A patch of helical surface that mixes aromatic rings with charged and polar groups poses a double problem: a binder must cover the greasy parts while compensating any polar group it takes out of water. Here the patch belongs to a DUF6572 domain-containing protein from Pseudomonas, and the binder is a nanobody.

Target sequence: MPLDNPGVIDLVSLSPTANEVIVHIVATEPWGEVQLFQLQEKLKGTVAFTADGQLERDYPEATGKQKAIEIRTDFPTSESVEKFISAARKHWCDPEGVRLSVIVQGSHAI

Starting nanobody: QVQLVESGGGLVQAGGSLRLSCAASGSSIRDYSIGWYRQAPGKQRELVAAIYIFGVTTYADSVKGRFTLSRDNAKNTVYLQMNSLKPEDTAVYYCNVLPGDGYWGQGTQVTVSS

Co-folded model of the target and the binder:
Amino acid sequence: MPLDNPGVIDLVSLSPTANEVIVHIVATEPWGEVQLFQLQEKLKGTVAFTADGQLERDYPEATGKQKAIEIRTDFPTSESVEKFISAARKHWCDPEGVRLSVIVQGSHAI
Amino acid sequence: QVQLVESGGGLVQAGGSLRLSCAASGSSIRDYSIGWYRQAPGKQRELVAAIYIFGVTTYADSVKGRFTLSRDNAKNTVYLQMNSLKPEDTAVYYCNVLPGDGYWGQGTQVTVSS
């Protein structure tokens, strides 16, 4: 249950073409009130991880690279989830120079 | 730690309206995600509406279009506007921080007569 572990980083990867380190958030449940709260807490912690030097301490190869957070969801986002992500991009990610994206994947993608 | 007190309940005829208040002290309400829950006799407490840090709101299907959450940061208060009330909305209403792990207050009784 990746969203229900807000203190745990699900995956870090390096983009071979974009000189970018990507911190992944994995969402495996349909979107409801609980899942949106879990996303709020997970994303808050993940942005802090990318912005406070902890990413570079844990992954020295991230030093000097562009930082990104990618939300990978098994289910299409709802209107409320989309509004939250847009606000989080504006208020949390953009000020830190962190790119935030969402990918809908798997059999539930449209 | 934030303390929350519910008020604004009462007796109302079906089709009527009420506004519930969730007044906060000890901390700023803007820093918390706040949910309104209700519990009818013999039933489990259920989340009916929530407001998140950026002001995004969610609603249970049973109240969508009839209930509206809002937040007044100057008054440190969250409001639940309940319109088109039905007898099945009769319950004790509580507010709490999400995910519902704070202390539960006395709540405020809403009774909708037919």
């Amino acid at each position: 249950m990746p969203l229900d572990n807000p203190g745990v980083i699900d995956l870090v990867s390096l983009s071979p073409t974009a000189n970018e380190v990507i911190v992944h958030i994995v969402a495996t449940e349909p979107w409801g009130e609980v899942q949106l709260f879990q996303l709020q807490e997970k994303l808050k912690g993940t942005v802090a991880f990318t912005a406070d030097g902890q990413l570079e301490r844990d992954y020295p190869e991230a030093t000097g690279k562009q930082k990104a957070i990618e939300i990978r969801t098994d289910f299409p986002t709802s209107e409320s989830v989309e509004k939250f992500i847009s606000a989080a991009r504006k208020h949390w990610c953009d000020p830190e120079g962190v790119r935030l994206s969402v990918i809908v994947q798997g059999s539930h993608a449209i | 730690q934030v303390q929350l007190v519910e008020s604004g309940g009462g007796l109302v005829q079906a089709g009527g309206s009420l506004r519930l208040s969730c007044a906060a002290s000890g901390s700023s309400i803007r820093d918390y995600s706040i949910g309104w829950y209700r519990q009818a006799p013999g039933k489990q407490r259920e989340l009916v509406a929530a407001i998140y840090i950026f002001g995004v709101t969610t609603y249970a299907d049973s109240v969508k279009g009839r209930f509206t959450l809002s937040r007044d940061n100057a008054k440190n208060t969250v409001y639940l506007q309940m319109n088109s009330l039905k007898p099945e909305d009769t319950a004790v209403y509580y507010c709490n921080v999400l995910p519902g792990d704070g202390y539960w207050g006395q709540g405020t009784q809403v009774t909708v007569s037919s």

All structures and outcomes here come from computing and comparing predicted interfaces, not from measurement. Numbering runs sequentially along each chain rather than by an antibody scheme, and residues belong to the nanobody unless marked as the target's.

## Round 1: positions 54 and 98

Problem: In CDR2, Phe54 nestles among target Phe84, Ala87, Ala88, His91 and Trp92, while Leu98 in CDR3 touches target Phe37. What follows from changing phenylalanine 54 to methionine and leucine 98 to tryptophan?

Solution: The variant scores far below the start, which remains the running best. No reliable binding geometry emerges. Losing a flat ring at 54 or adding bulk at 98 could be responsible.

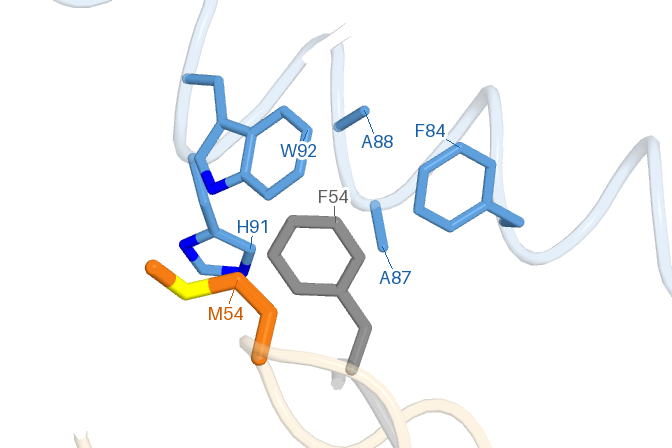
Phenylalanine 54 (gray, old) to methionine (orange, new), with target residues including Phe84 and Trp92 in blue. Each close-up shows one of several predicted models, with close polar atoms joined by dashes; a bond that most other predictions lack is treated as absent in the text.

## Round 2: positions 33 and 58

Problem: Ser33 in CDR1 touches target Phe37 and hydrogen-bonds to target Gln40. Thr58 in CDR2 only grazes target Glu33, Leu36 and Ser80. What about serine 33 to alanine with threonine 58 to serine?

Solution: The pair comes out ahead in the prediction and becomes the running best. Ala33 gives up the hydrogen bond but stays against target Phe37. Ser58 and the Tyr59 backbone now hydrogen-bond to target Glu33, and Tyr52 reaches target Phe84. Removing threonine's methyl may let CDR2 settle closer, though either swap could supply the gain.

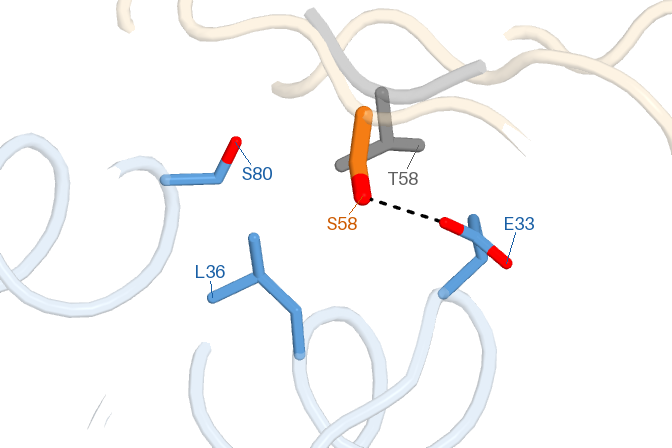
Threonine 58 to serine, beside target Glu33, Leu36 and Ser80.

## Round 3: positions 53 and 58

Problem: Ile53 in CDR2 touches target Gln40 and Trp92, its backbone hydrogen-bonding to that glutamine. Ser58 bonds to target Glu33. How do isoleucine 53 to proline and serine 58 to threonine fare?

Solution: Predicted affinity is far lower, and the nanobody's placement is uncertain. Proline restricts the backbone and lacks an amide hydrogen, so it may disrupt the loop, while threonine undoes a round 2 swap.

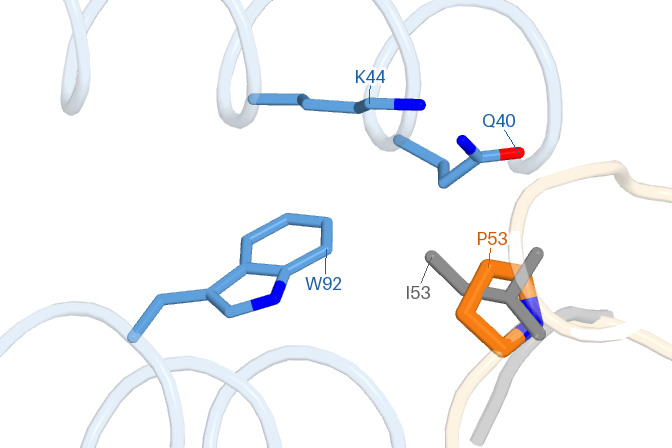
Isoleucine 53 to proline, near target Gln40, Lys44 and Trp92.

## Round 4: positions 56 and 99

Problem: Val56 in CDR2 lies against target Ser80, Lys83 and Phe84, and Pro99 in CDR3 against target Phe37. What do valine 56 to asparagine and proline 99 to methionine do?

Solution: They are predicted to be very harmful, leaving no dependable model of the complex. Putting a polar amide on valine's greasy contact is one plausible cost, and loosening CDR3 is another.

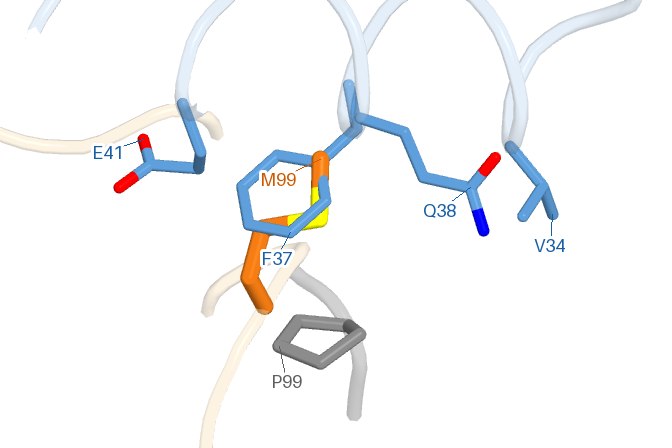
Proline 99 to methionine, overlaid on the earlier pose near target Val34 and Phe37.

## Round 5: positions 53 and 98

Problem: Ile53 meets target Gln40 and Trp92, and Leu98 meets target Phe37. What comes of isoleucine 53 to leucine plus leucine 98 to methionine?

Solution: Predicted affinity is higher, so both join Ala33 and Ser58 in the running best. Each new residue keeps its predecessor's partners, and Tyr52 now also leans on target Glu33. The reshaped hydrophobic side chains may fit more comfortably, but their contributions cannot be separated.

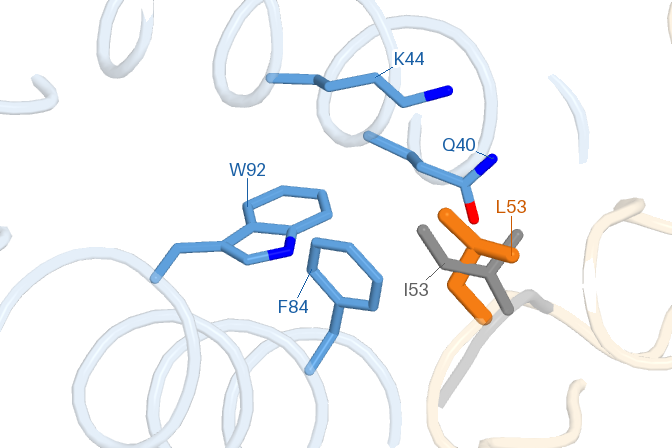
Isoleucine 53 to leucine, beside target Gln40 and Trp92.

## Round 6: positions 53 and 54

Problem: Leu53 rests on target Gln40 and Trp92, and Phe54 on the target patch from Phe84 to Trp92. What happens with leucine 53 to glycine and phenylalanine 54 to leucine?

Solution: This design falls far behind in the prediction. Leu54 reaches the same patch, but Gly53 keeps only the backbone bond. Tyr52 loses its packing against target Glu33 and Phe84, and Ser58 its bond to that glutamate, although the Ala60 backbone gains one. A gap and a more flexible loop may explain the drop.

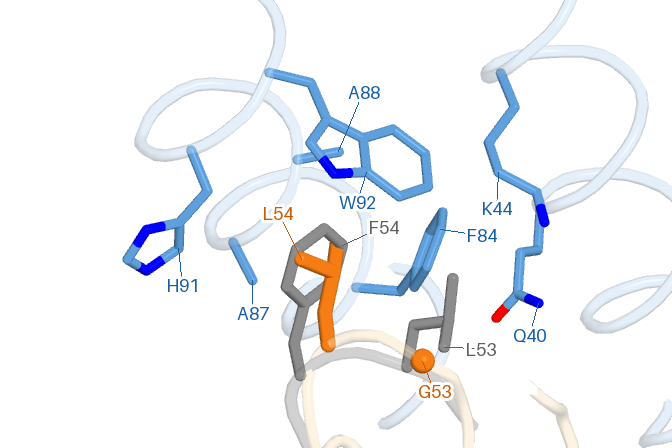
Leucine 53 to glycine and phenylalanine 54 to leucine, facing target Gln40, Phe84 and Trp92.

## Round 7: positions 50 and 52

Problem: In CDR2, Ala50 skims target Glu33. Tyr52 hydrogen-bonds to that residue's backbone and contacts target Glu33, Leu36, Phe37 and Phe84. How about alanine 50 to isoleucine with tyrosine 52 to arginine?

Solution: The result scores far below the running best and has no convincing docked arrangement. Arginine probably suits these largely nonpolar neighbours poorly, and isoleucine may crowd the interface.

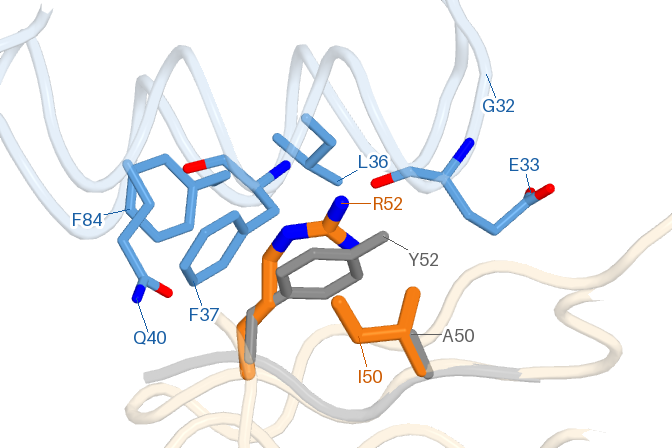
Alanine 50 to isoleucine and tyrosine 52 to arginine, overlaid on the earlier pose by target Glu33 and Phe37.

## Round 8: positions 53 and 56

Problem: Leu53 contacts target Gln40 and Trp92, and Val56 contacts target Ser80, Lys83 and Phe84. Where do leucine 53 to glycine and valine 56 to isoleucine lead?

Solution: Predicted affinity is much lower. Ile56 keeps valine's partners, whereas Gly53 retains just its backbone bond and Tyr52 leaves target Phe84. The resemblance to round 6 suggests that position 53 needs a side chain.

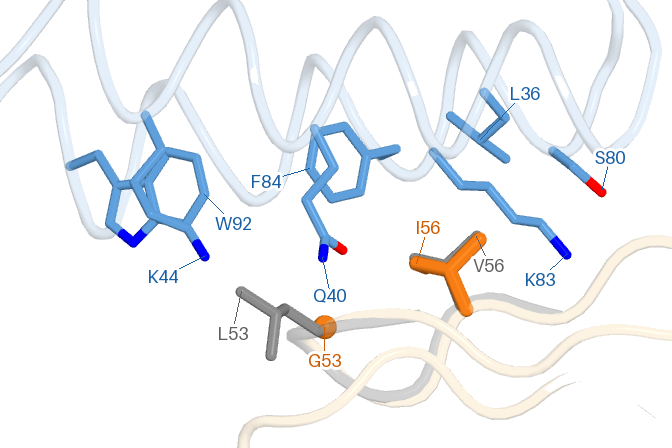
Leucine 53 to glycine and valine 56 to isoleucine, with target Gln40, Ser80, Phe84 and Trp92.

## Round 9: positions 30 and 99

Problem: Arg30 in CDR1 has no consistent partner, while Pro99 sits against target Phe37. What is the effect of arginine 30 to glutamate and proline 99 to glycine?

Solution: The swaps are predicted to be harmless but bring no clear gain, and neither is kept. Glu30 also lacks a steady partner, and Gly99 hardly reaches target Phe37, so proline's contact appears dispensable.

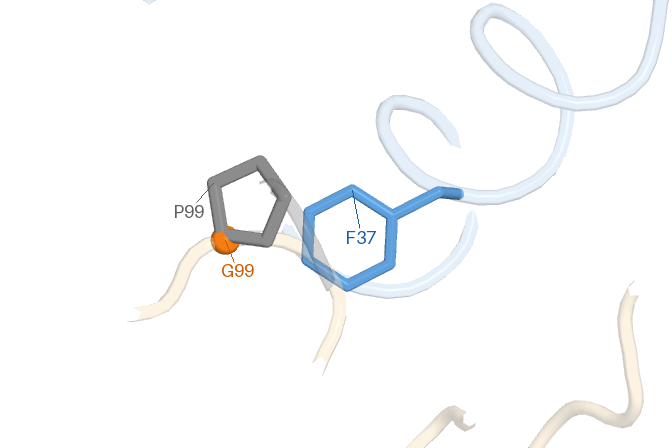
Proline 99 to glycine, next to target Phe37.

## Round 10: positions 58 and 98

Problem: Ser58 hydrogen-bonds to target Glu33, and Met98 touches target Phe37. How do serine 58 to histidine and methionine 98 to isoleucine compare?

Solution: They come out behind in the prediction. Ile98 touches target Glu33 and Phe37, while His58 trades the glutamate for target Ser80. Tyr59 loses its backbone bond, and Tyr52 and Val56 each lose a contact. A new salt bridge from Lys64 to target Glu79 apparently cannot offset the disturbed CDR2.

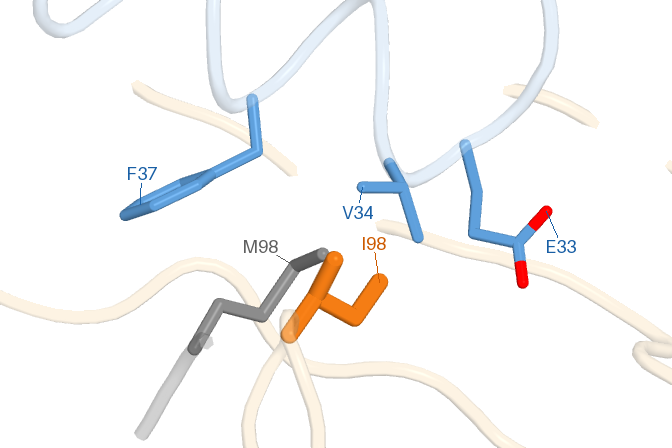
Methionine 98 to isoleucine, near target Glu33, Val34 and Phe37.

## Round 11: positions 52 and 58

Problem: Tyr52 and Ser58 both hydrogen-bond to target Glu33, with the tyrosine also covering nearby hydrophobic residues. What about tyrosine 52 to arginine and serine 58 to tyrosine?

Solution: The combination is predicted to be strongly harmful, and no trustworthy complex forms in the model. Charge at 52 is again a suspect, as is a large ring in serine's small space.

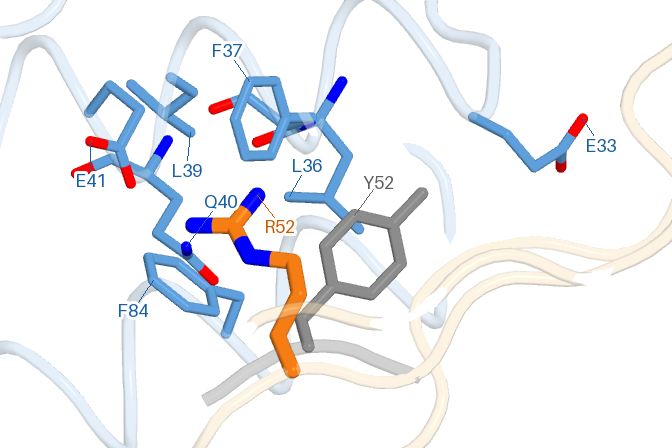
Tyrosine 52 to arginine, superimposed on the earlier pose among target Leu36, Phe37 and Phe84.

## Round 12: positions 54 and 57

Problem: Phe54 adjoins the rings of target Phe84, His91 and Trp92, and the Thr57 backbone hydrogen-bonds to target Ser80. What follows phenylalanine 54 to glutamine and threonine 57 to tyrosine?

Solution: The variant scores far below the running best, with its position unresolved. Polar glutamine is probably a poor substitute among aromatic rings, though the bulkier Tyr57 may contribute.

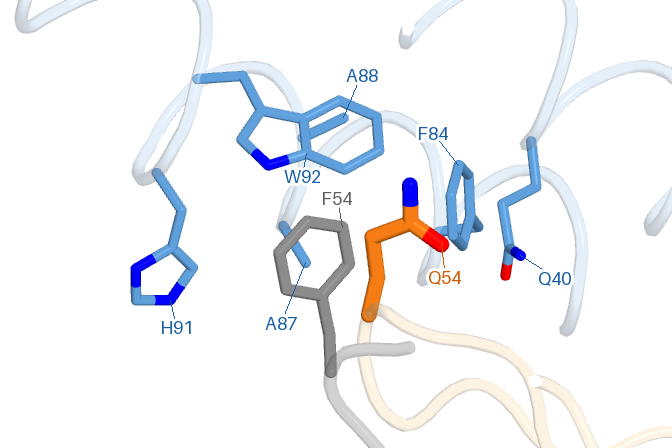
Phenylalanine 54 to glutamine, placed on the earlier pose beside target Phe84, His91 and Trp92.

## Round 13: positions 54 and 58

Problem: Phe54 occupies the target's aromatic patch, and Ser58 bonds to target Glu33. How do phenylalanine 54 to histidine and serine 58 to asparagine perform?

Solution: They land far behind in the prediction, without a credible binding mode. Histidine keeps a ring but may be too small and polar, while asparagine may misplace the hydrogen-bond donor.

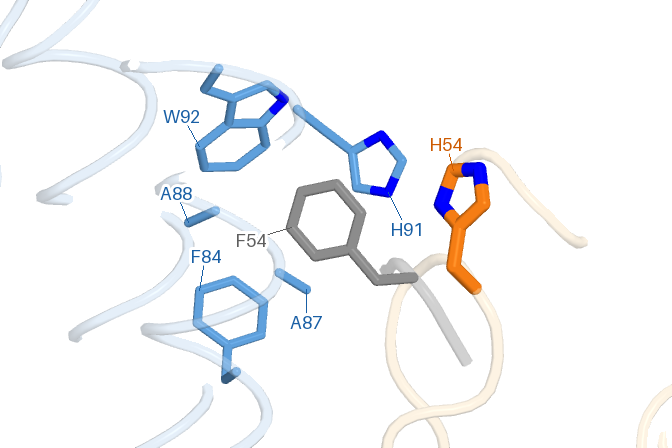
Phenylalanine 54 to histidine, overlaid on the earlier pose near target Ala87, Ala88 and His91.

## Round 14: positions 54 and 58 again

Problem: Phe54's neighbours include target Ala87 and Ala88, and Ser58's partner is target Glu33. What happens with phenylalanine 54 to tyrosine and serine 58 to aspartate?

Solution: Predicted affinity is far lower, and the contacts are too uncertain to read. Aspartate may repel the target glutamate, so tyrosine's extra hydroxyl cannot be judged separately.

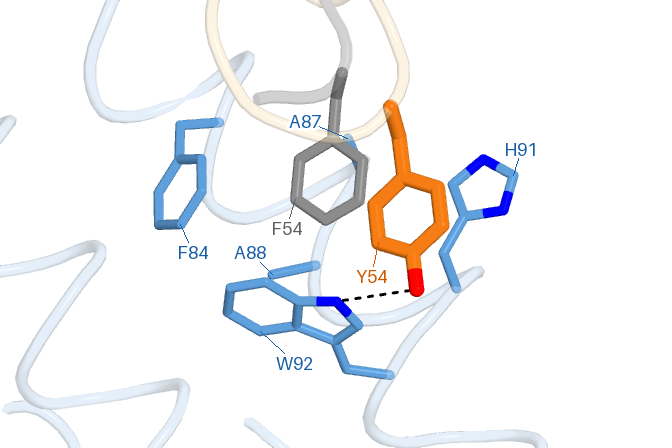
Phenylalanine 54 to tyrosine, facing target Ala87, Ala88 and Trp92.

## Round 15: positions 52 and 54

Problem: Tyr52 spans target Glu33, Leu36, Phe37 and Phe84, while Phe54 covers the adjoining aromatic patch. What do tyrosine 52 to tryptophan and phenylalanine 54 to leucine do?

Solution: They are predicted to be very harmful. The nanobody shifts, leaving Trp52 on target Phe37 and Gln40 and Leu54 without a lasting contact. Ala33 leaves target Phe37, and Val56 and Thr57 release target Ser80. Perhaps the larger ring displaces a loop that leucine anchors less well.

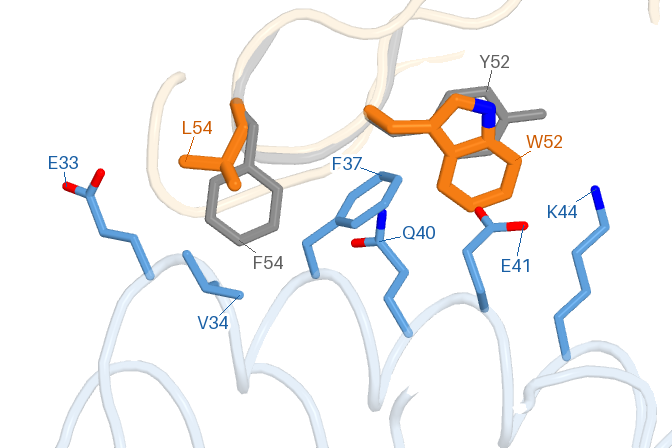
Tyrosine 52 to tryptophan and phenylalanine 54 to leucine, with the old binder overlaid on the new pose near target Phe37 and Gln40.

## Round 16: positions 54 and 56

Problem: Phe54 and Val56 share target Phe84 as a partner. What comes of phenylalanine 54 to leucine and valine 56 to leucine?

Solution: The design scores far below the running best and cannot be placed with confidence. Both positions remain hydrophobic, which suggests that shape matters as well as greasiness.

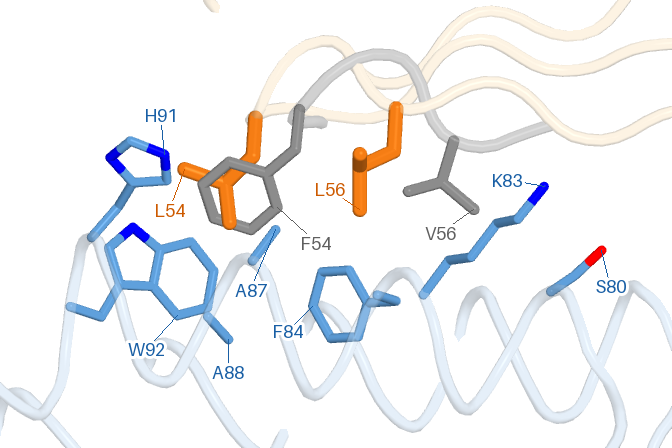
Phenylalanine 54 to leucine and valine 56 to leucine, along target Ser80, Phe84 and Trp92.

## Round 17: positions 52 and 59

Problem: Tyr52 hydrogen-bonds to the backbone of target Glu33, and Tyr59 uses its own backbone to bond to the same residue. How about tyrosine 52 to phenylalanine and tyrosine 59 to isoleucine?

Solution: Predicted affinity is about the same, and the running best stands. Phe52 loses the bond but keeps all the ring's packing. Ile59 only brushes target Glu33, which Ala50 now rests against. The ring at 52 seems to matter more than its hydroxyl.

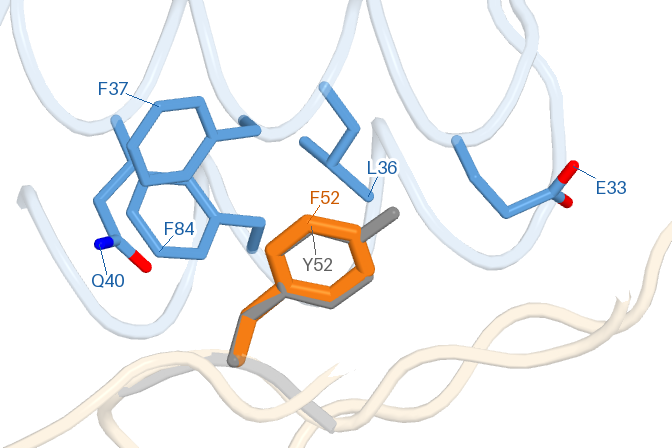
Tyrosine 52 to phenylalanine, among target Glu33, Leu36, Phe37 and Phe84.

## Round 18: positions 52 and 54 again

Problem: Together, Tyr52 and Phe54 cover the target's hydrophobic surface from Leu36 and Phe37 across to Trp92. Where do tyrosine 52 to aspartate and phenylalanine 54 to lysine lead?

Solution: The pair comes out far behind in the prediction. The nanobody docks differently, with Asp52 against target Leu11 and target Tyr59, and Lys54 forming a salt bridge with target Glu61. The original site probably cannot repay the cost of burying these charges.

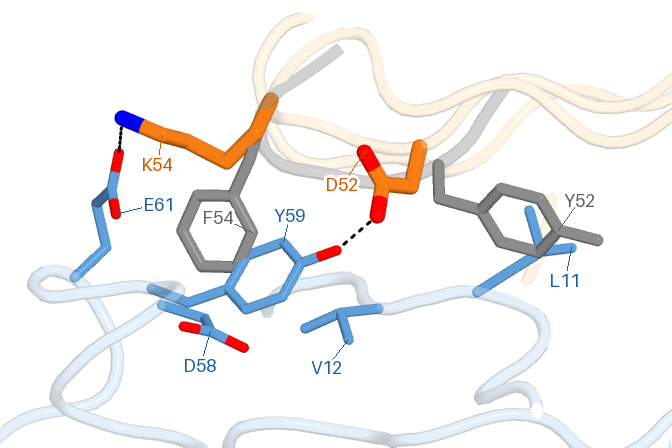
Tyrosine 52 to aspartate and phenylalanine 54 to lysine, with the old binder overlaid on the new pose by the target's Leu11, Tyr59 and Glu61.

## Round 19: positions 52 and 58 again

Problem: Tyr52 and Ser58 each touch and hydrogen-bond to target Glu33. What results from tyrosine 52 to phenylalanine with serine 58 to threonine?

Solution: Predicted affinity is lower. Both still touch the glutamate, but their hydrogen bonds and Tyr59's disappear, and Phe52 misses target Phe84. Because Phe52 is tolerated in round 17, threonine is the likelier cause, though neither swap is tested alone.

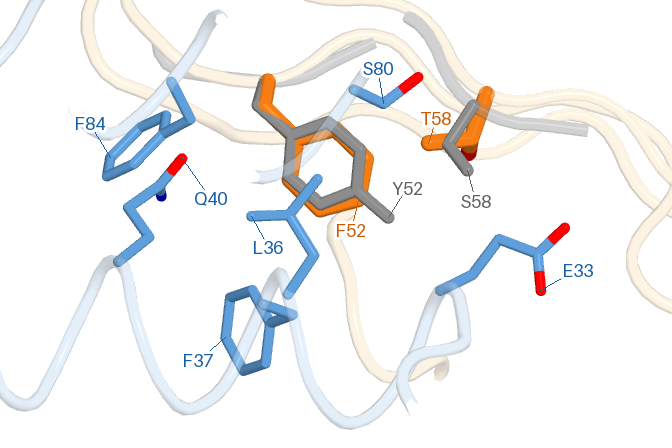
Tyrosine 52 to phenylalanine and serine 58 to threonine, near target Glu33, Ser80 and Phe84.

## What this target wants

The overall best is the round 5 design, carrying Ala33, Leu53, Ser58 and Met98. It scores far above the start, with a confidently predicted interface.

Final sequence: QVQLVESGGGLVQAGGSLRLSCAASGSSIRDYAIGWYRQAPGKQRELVAAIYLFGVTSYADSVKGRFTLSRDNAKNTVYLQMNSLKPEDTAVYYCNVMPGDGYWGQGTQVTVSS

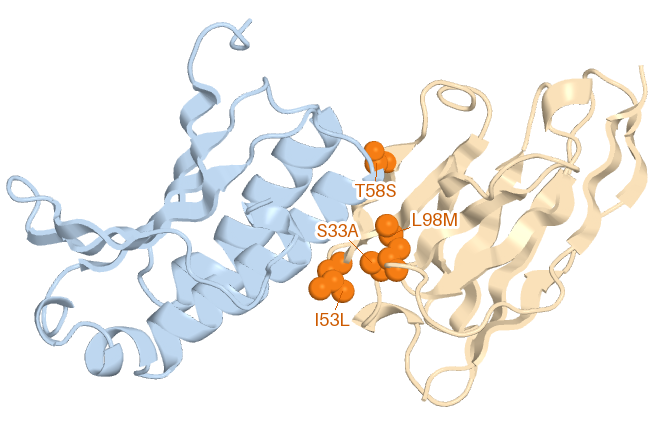
The final complex, with the target pale blue, the nanobody pale orange and side chains that differ from the start as orange spheres.

The predictions favor an interface carried by CDR2, although paired swaps make each position's preference an inference. They favor tyrosine or possibly phenylalanine at 52, bridging target Phe37 and Phe84, and an aliphatic side chain such as leucine at 53, against target Gln40 and Trp92. Phenylalanine suits 54, where every variant replacing it falls far behind, and compact valine suits 56.

Around this core, the predictions favor a small serine at 58 bonding to target Glu33, with backbone bonds from 53 and 57 to target Gln40 and Ser80. Ala33 and Met98 cover target Phe37, while positions 30, 59 and 99 appear more forgiving. The changes to avoid, by these predictions, are charged or strongly polar side chains at 52, 54 and 56, glycine or proline at 53, and added bulk or negative charge at 58.